Student: The target is a cyclic nucleotide-binding domain-containing protein from Chloroflexota: METPDISITFLSDIPLFSRLKERQLKLLANRFVQREYAPNQYILTQGEGGAGLFTITSGRAEVVLEMADGSTTQVDTLGPKDYIGEISLLDDGPRSASVIATEKTECLVLNRPDFITVMNMDAEMGVFIARELARRIRISTKSLGSK
The starting design is a 69-residue minibinder: SRARRRLEELAESDEDEETEEEVMKALREILKENGVSDSAQEFILIVLRFFYRNAGGAVMLEFLDEVLQ

Structure prediction before any mutation:
Amino acid sequence: METPDISITFLSDIPLFSRLKERQLKLLANRFVQREYAPNQYILTQGEGGAGLFTITSGRAEVVLEMADGSTTQVDTLGPKDYIGEISLLDDGPRSASVIATEKTECLVLNRPDFITVMNMDAEMGVFIARELARRIRISTKSLGSK
Amino acid sequence: SRARRRLEELAESDEDEETEEEVMKALREILKENGVSDSAQEFILIVLRFFYRNAGGAVMLEFLDEVLQ
């Protein structure tokens, strides 16, 4: 049997997918596509849309925010087993920051259309994702009280 | 509530851009009726619109009911 490029154990650690069963994780894993980036190449560009979920399998990248005055600020560094863009699967708005490879970097990528396709291949997947999102929001709002 | 009844009526009609906006308006009213803060409303509505568009009304309503528990 051909194994997916991405570990289903790793996928289950991503909060959005944490309630999914093994079969559902395998369906999702089969849609990840490998991409490679050279040093200084943009993986994600601030202001562009529709990228999806990126997971780094090797290499290193930095998260950079371009401010209104044109200056840039590094706000994070990403390496193996890091992921970015979980919410981009739900919201197709523009990216809020750029991600730039600082060395040769390999990613596994799940784009939003493929995520939606997989979600519709298994009737329970959408429900499980919806329940996890709702639980996280309820916990967040209850922990903060009414304010 | 009136907003919930309106939402259920909209779920039975043809989906188009105007119907979606009426659905989102009804959803915002339901969130306000349940005391959801303005900042939480905006994120919840993004998720509700995603499920409405991409997984269907039943999944959207499941999320709504779970978040309001």
Where do they meet?

Tutor: The binder's third and fourth helices cover a largely hydrophobic, helical patch. On the target, it includes L90, I116, M119, A130, L133, A134 and I137, along with charged R131 and R138. All structures and effects on binding here are computed predictions, not measurements.

Student: The first step swaps binder N to W at position 54 and F to I at position 63. Is binding preserved?

Tutor: No, it's predicted to be reduced. On helix 3, W54 trades target I116 for M119, A123 and G126, and still hydrogen bonds to N120. On helix 4, F63 spans target A130, L133, A134 and I137, while I63 reaches only A130. Either swap could be responsible, and the start remains the running best.

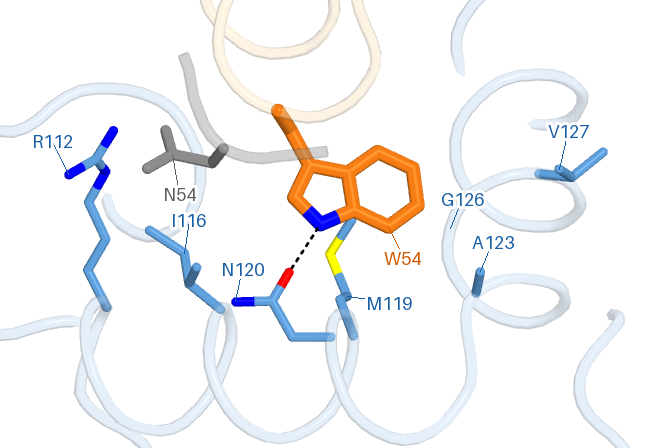
N to W at position 54 near target M119 and N120, with the old side chain gray, the new orange and target residues blue. Here and below, any dashes link polar atoms that lie close in one sampled model; the text follows the consensus of the predictions, so the two can differ.

Student: How does F to Y at position 50 change affinity?

Tutor: It's predicted to lower it sharply, leaving no reliable pose. F50, on helix 3, nestles among target L90, R112, F115, I116 and M119. This mostly oily pocket probably accommodates an added hydroxyl poorly.

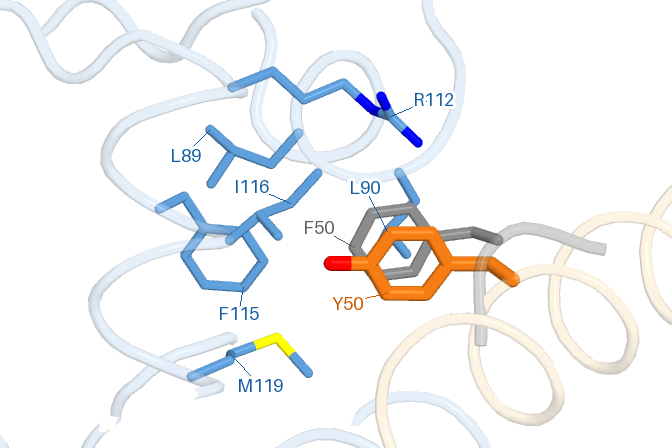
F to Y at position 50, with target L90, F115 and M119.

Student: Would F to Y at position 63 with E to R at position 66 outcompete the running best?

Tutor: No, it's expected to lose heavily, and its placement is uncertain. Binder E66, on helix 4, forms a salt bridge with target R138 and touches R131, so arginine may be repelled. Y63 also brings a hydroxyl to a nonpolar surface, and the two effects can't be separated.

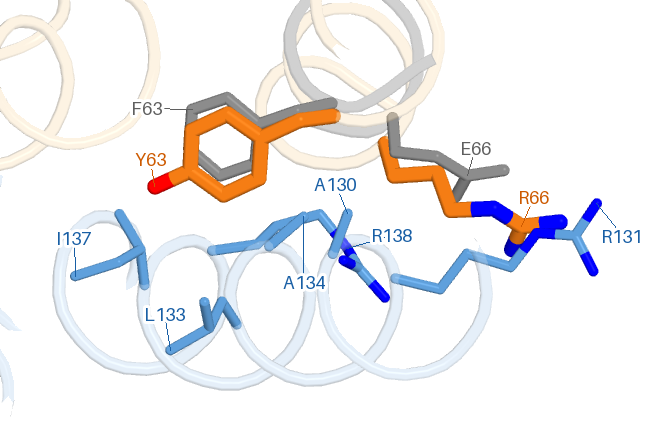
F to Y at position 63 and E to R at position 66, with target A134, R131 and R138.

Student: Following F to Y at position 51, how does the binder compare?

Tutor: It's predicted to bind worse. F51, on helix 3, lies against target I129, A130 and L133. Tyrosine hydrogen bonds to the backbone of target G126 and A130 but leaves I129 and L133. The new bonds apparently don't repay the lost packing.

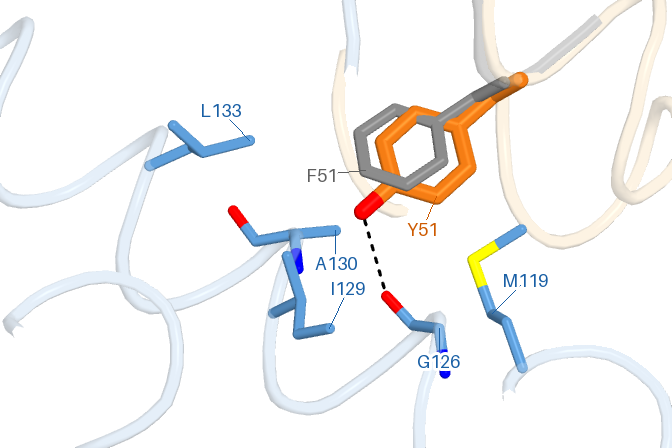
F to Y at position 51, with target G126, A130 and L133.

Student: Any penalty from A to F at position 40 with F to L at position 50?

Tutor: Yes, a large predicted penalty, with no dependable pose. A40, on helix 3, only grazes target T141. A ring there might crowd the interface, or leucine might underfill the pocket F50 occupies.

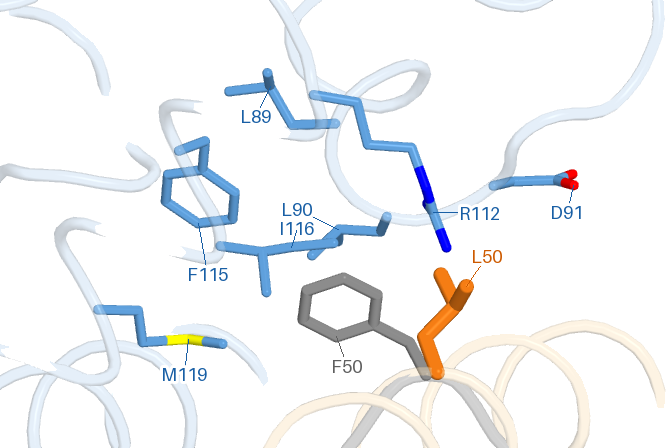
F to L at position 50, overlaid on the earlier pose beside target L90 and F115.

Student: Does binding survive F to N at position 51 with N to F at position 54?

Tutor: It's greatly reduced in the prediction, which settles on no clear arrangement. A small polar group replaces the ring against target L133, while a bulky ring replaces the asparagine beside target I116. Either could hurt.

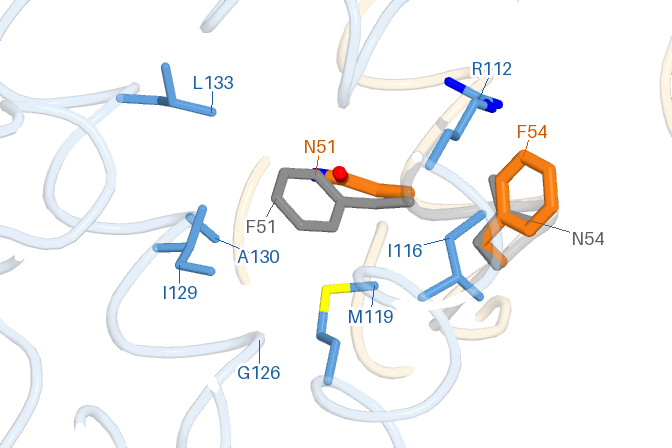
F to N at position 51 and N to F at position 54, overlaid on the earlier pose near target I116 and L133.

Student: What does E to L at position 66 do to affinity?

Tutor: Predicted affinity is about unchanged, so the swap isn't kept. Leucine loses the salt bridge and backbone hydrogen bond to target R138, keeps R131 and adds A134. Nonpolar packing may offset the lost charge pair.

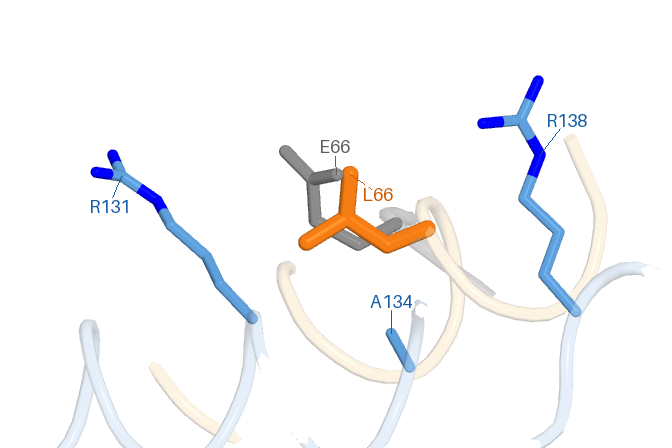
E to L at position 66, with target R131, A134 and R138.

Student: Would V to F at position 67 beat the running best?

Tutor: No, it's predicted to lose badly, without a trustworthy pose. V67, on helix 4, rests on target A134 and I137, where there is probably too little room for a ring.

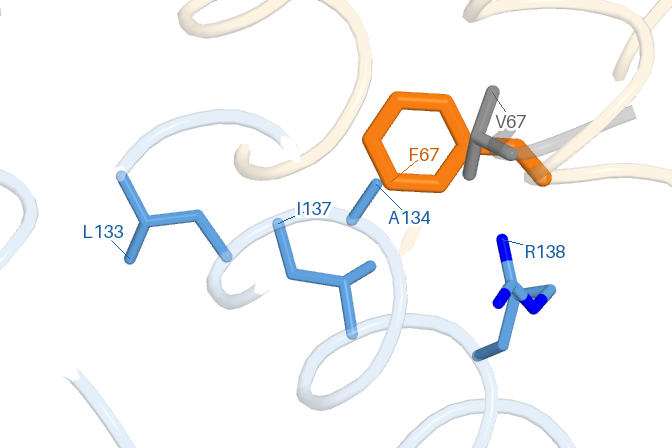
V to F at position 67, with target A134 and I137.

Student: After I to Y at position 46 and A to Q at position 55, how does binding compare?

Tutor: It's computed to be far worse. Both sit on helix 3. Y46 keeps target D91 and adds L90, while Q55 turns glancing contacts into packing on M119 and a hydrogen bond to N120. But binder N54, V59 and V67 lose contacts with target N120, G126 and I137, respectively. The larger side chains may disturb the overall fit.

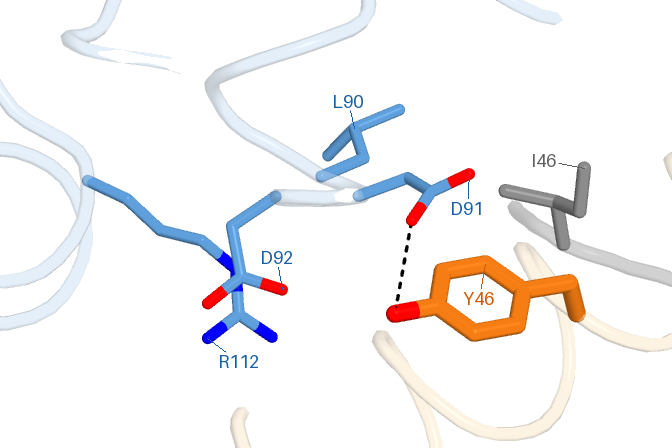
I to Y at position 46, with target L90 and D91.

Student: Is there a cost to F to L at position 50 with E to Q at position 66?

Tutor: Yes, a steep predicted one, and no credible pose. Glutamine removes the charge facing target R138, but leucine there is tolerated. That makes losing the F50 ring the likelier cause, though this step doesn't isolate it.

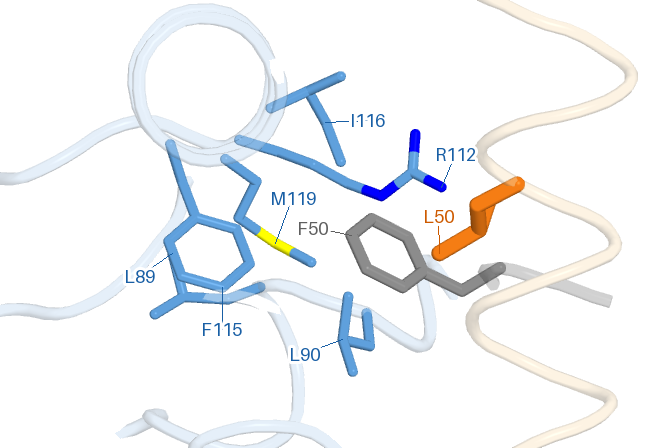
F to L at position 50, with target L90, I116 and M119.

Student: Is binding preserved with E to F at position 66?

Tutor: No, it's predicted to fall a long way. Like leucine, phenylalanine touches target R131 and A134 and gives up R138, so the contacts don't explain the difference.

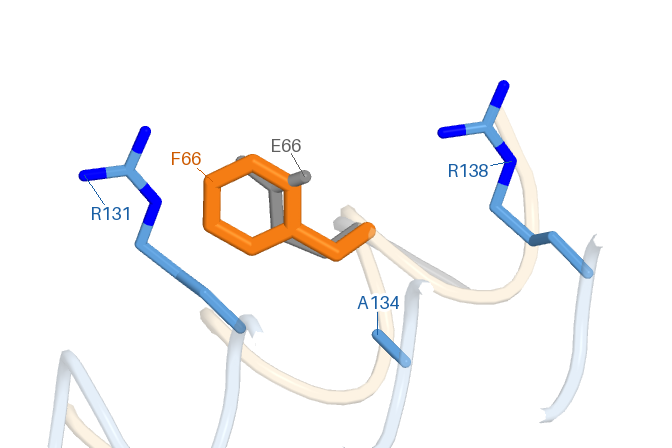
E to F at position 66, with target R131, A134 and R138.

Student: How does F to L at position 63 affect affinity?

Tutor: It's expected to lower it greatly, and the binder can't be placed reliably. Leucine is hydrophobic too, but probably can't cover target A130, L133, A134 and I137 as the flat ring does.

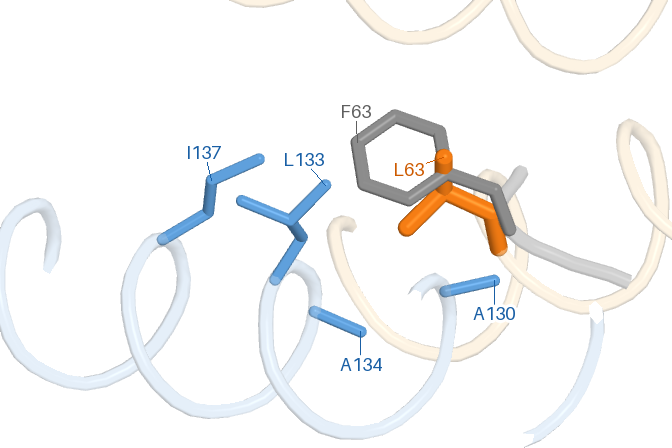
F to L at position 63, with target A130, L133 and I137.

Student: Would F to V at position 63 outcompete the running best?

Tutor: No, it's predicted to trail far behind, again with an unresolved pose. Valine is shorter still, which supports the idea that this patch needs the ring's reach.

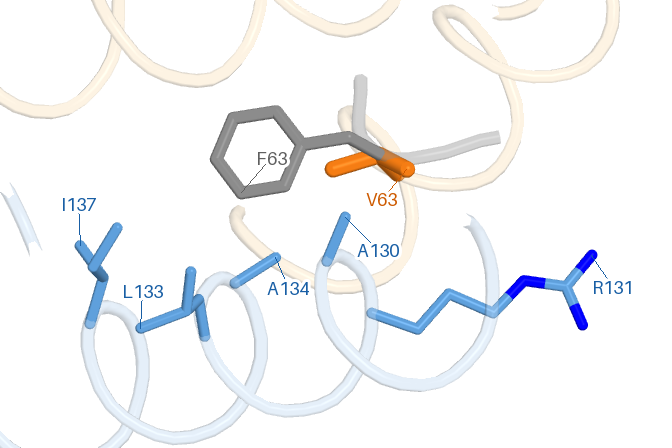
F to V at position 63, with target A130, A134 and I137.

Student: Following F to P at position 51, how does the binder fare?

Tutor: Its modelled binding is far worse, with no convincing pose. Proline removes the ring against target I129, A130 and L133 and, lacking a backbone NH, may distort helix 3.

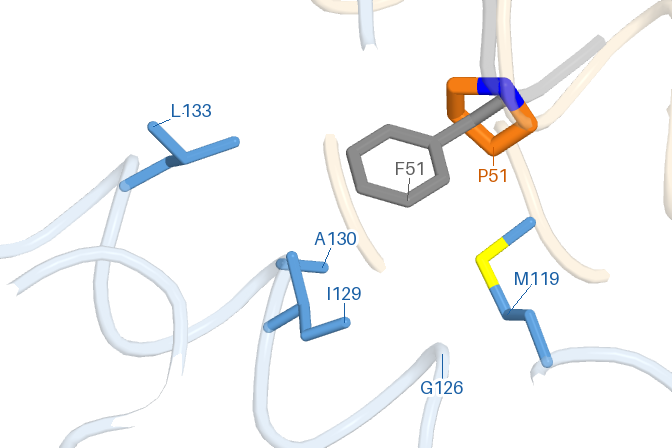
F to P at position 51, overlaid on the earlier pose near target I129 and L133.

Student: Any penalty from F to G at position 50?

Tutor: Yes, a severe one is predicted, and the placement is doubtful. Glycine offers nothing to the pocket around target L90 and F115, and may loosen the helix. The start is still the running best.

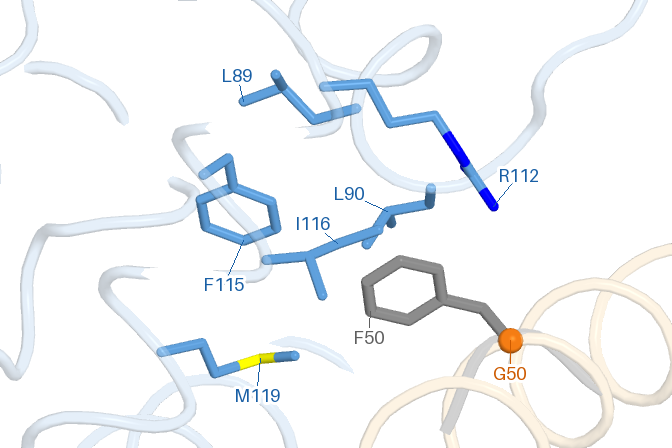
F to G at position 50, overlaid on the earlier pose near target L90 and F115.

Student: Is binding preserved with V to Y at position 36 and E to L at position 66?

Tutor: Preserved and improved, by prediction, so both enter the running best. The binder's loop residue V36 has no stable contact, whereas tyrosine reaches target T141 and K147. L66 lacks the salt bridge but touches target R131 and A134 and retains the backbone hydrogen bond to R138. Since L66 alone is neutral, tyrosine's reach probably helps, perhaps jointly with it.

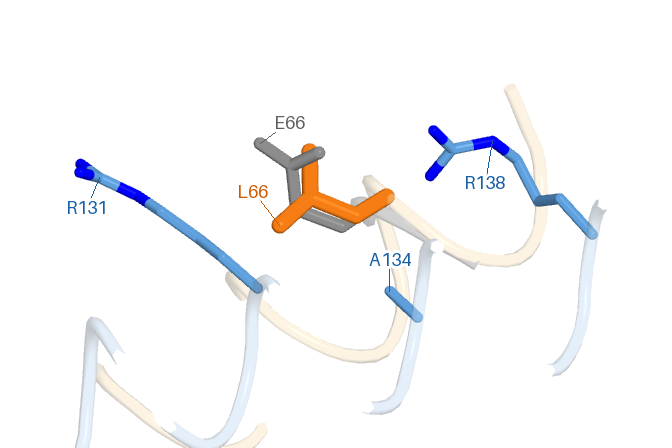
E to L at position 66, beside target R131, A134 and R138.

Student: How does V to M at position 59 change affinity?

Tutor: It raises predicted affinity and is carried forward. In the running best, V59 on helix 4 touches only target V127, while the longer, flexible methionine also reaches G126. Binder V47 gains target L133 and L66 shifts from A134 to A130, though F51 loses I129 and E62 its salt bridge to R131. The helices may sit more snugly overall.

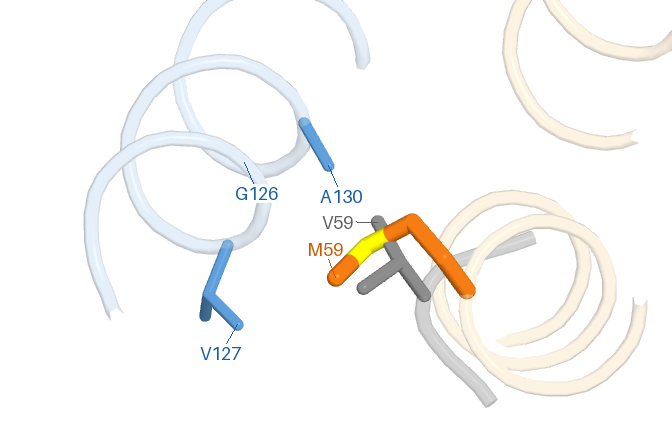
V to M at position 59, with target G126 and V127.

Student: Would I to A at position 44 outcompete that design?

Tutor: Plausibly not; they're predicted to be evenly matched, so I44 stays. Alanine on helix 3 still touches target I137, while binder Y36 gains I137 and A40 gains T141, perhaps compensating for the lost bulk.

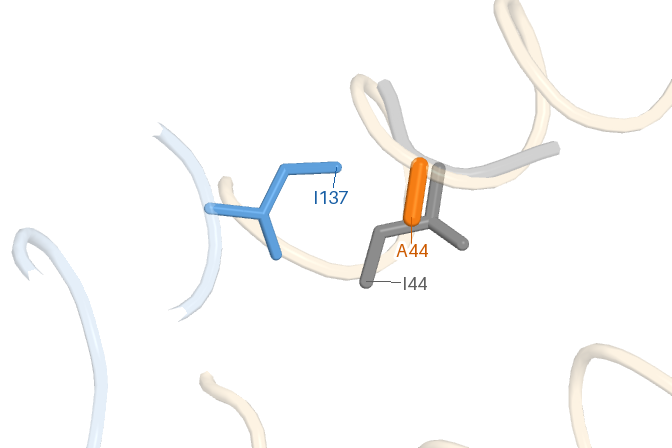
I to A at position 44, with target I137.

Student: Which design is best overall?

Tutor: The one with V to Y at position 36, V to M at position 59 and E to L at position 66, whose predicted interface is confident: SRARRRLEELAESDEDEETEEEVMKALREILKENGYSDSAQEFILIVLRFFYRNAGGAMMLEFLDLVLQ

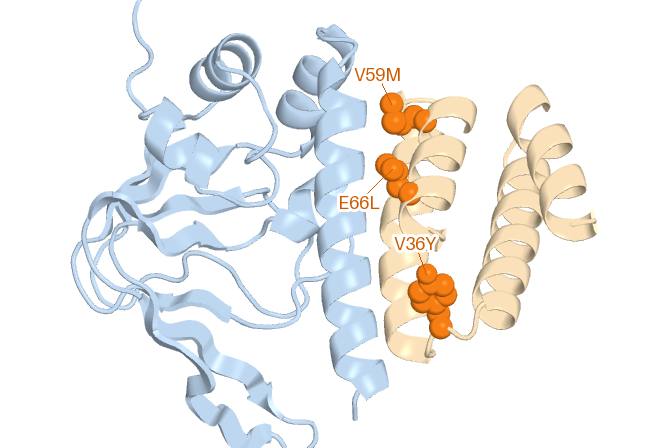
The final complex, with the target pale blue, the binder pale orange and side chains changed from the start as orange spheres.

Student: What does this target want from a binder?

Tutor: The predictions favor a core of binder phenylalanines: F50 among target L90, F115, I116 and M119, F51 against A130, and F63 across A130, L133, A134 and I137. Around these, they favor compact V67, N54 with its backbone hydrogen bond to target N120, and longer side chains at the edges, Y36 by target T141 and M59 by G126 and V127. Position 66 accepts glutamate or leucine, so its salt bridge looks optional. They argue against shrinking the core rings, adding hydroxyls to them, putting glycine or proline in their place, and using phenylalanine at 66 or 67.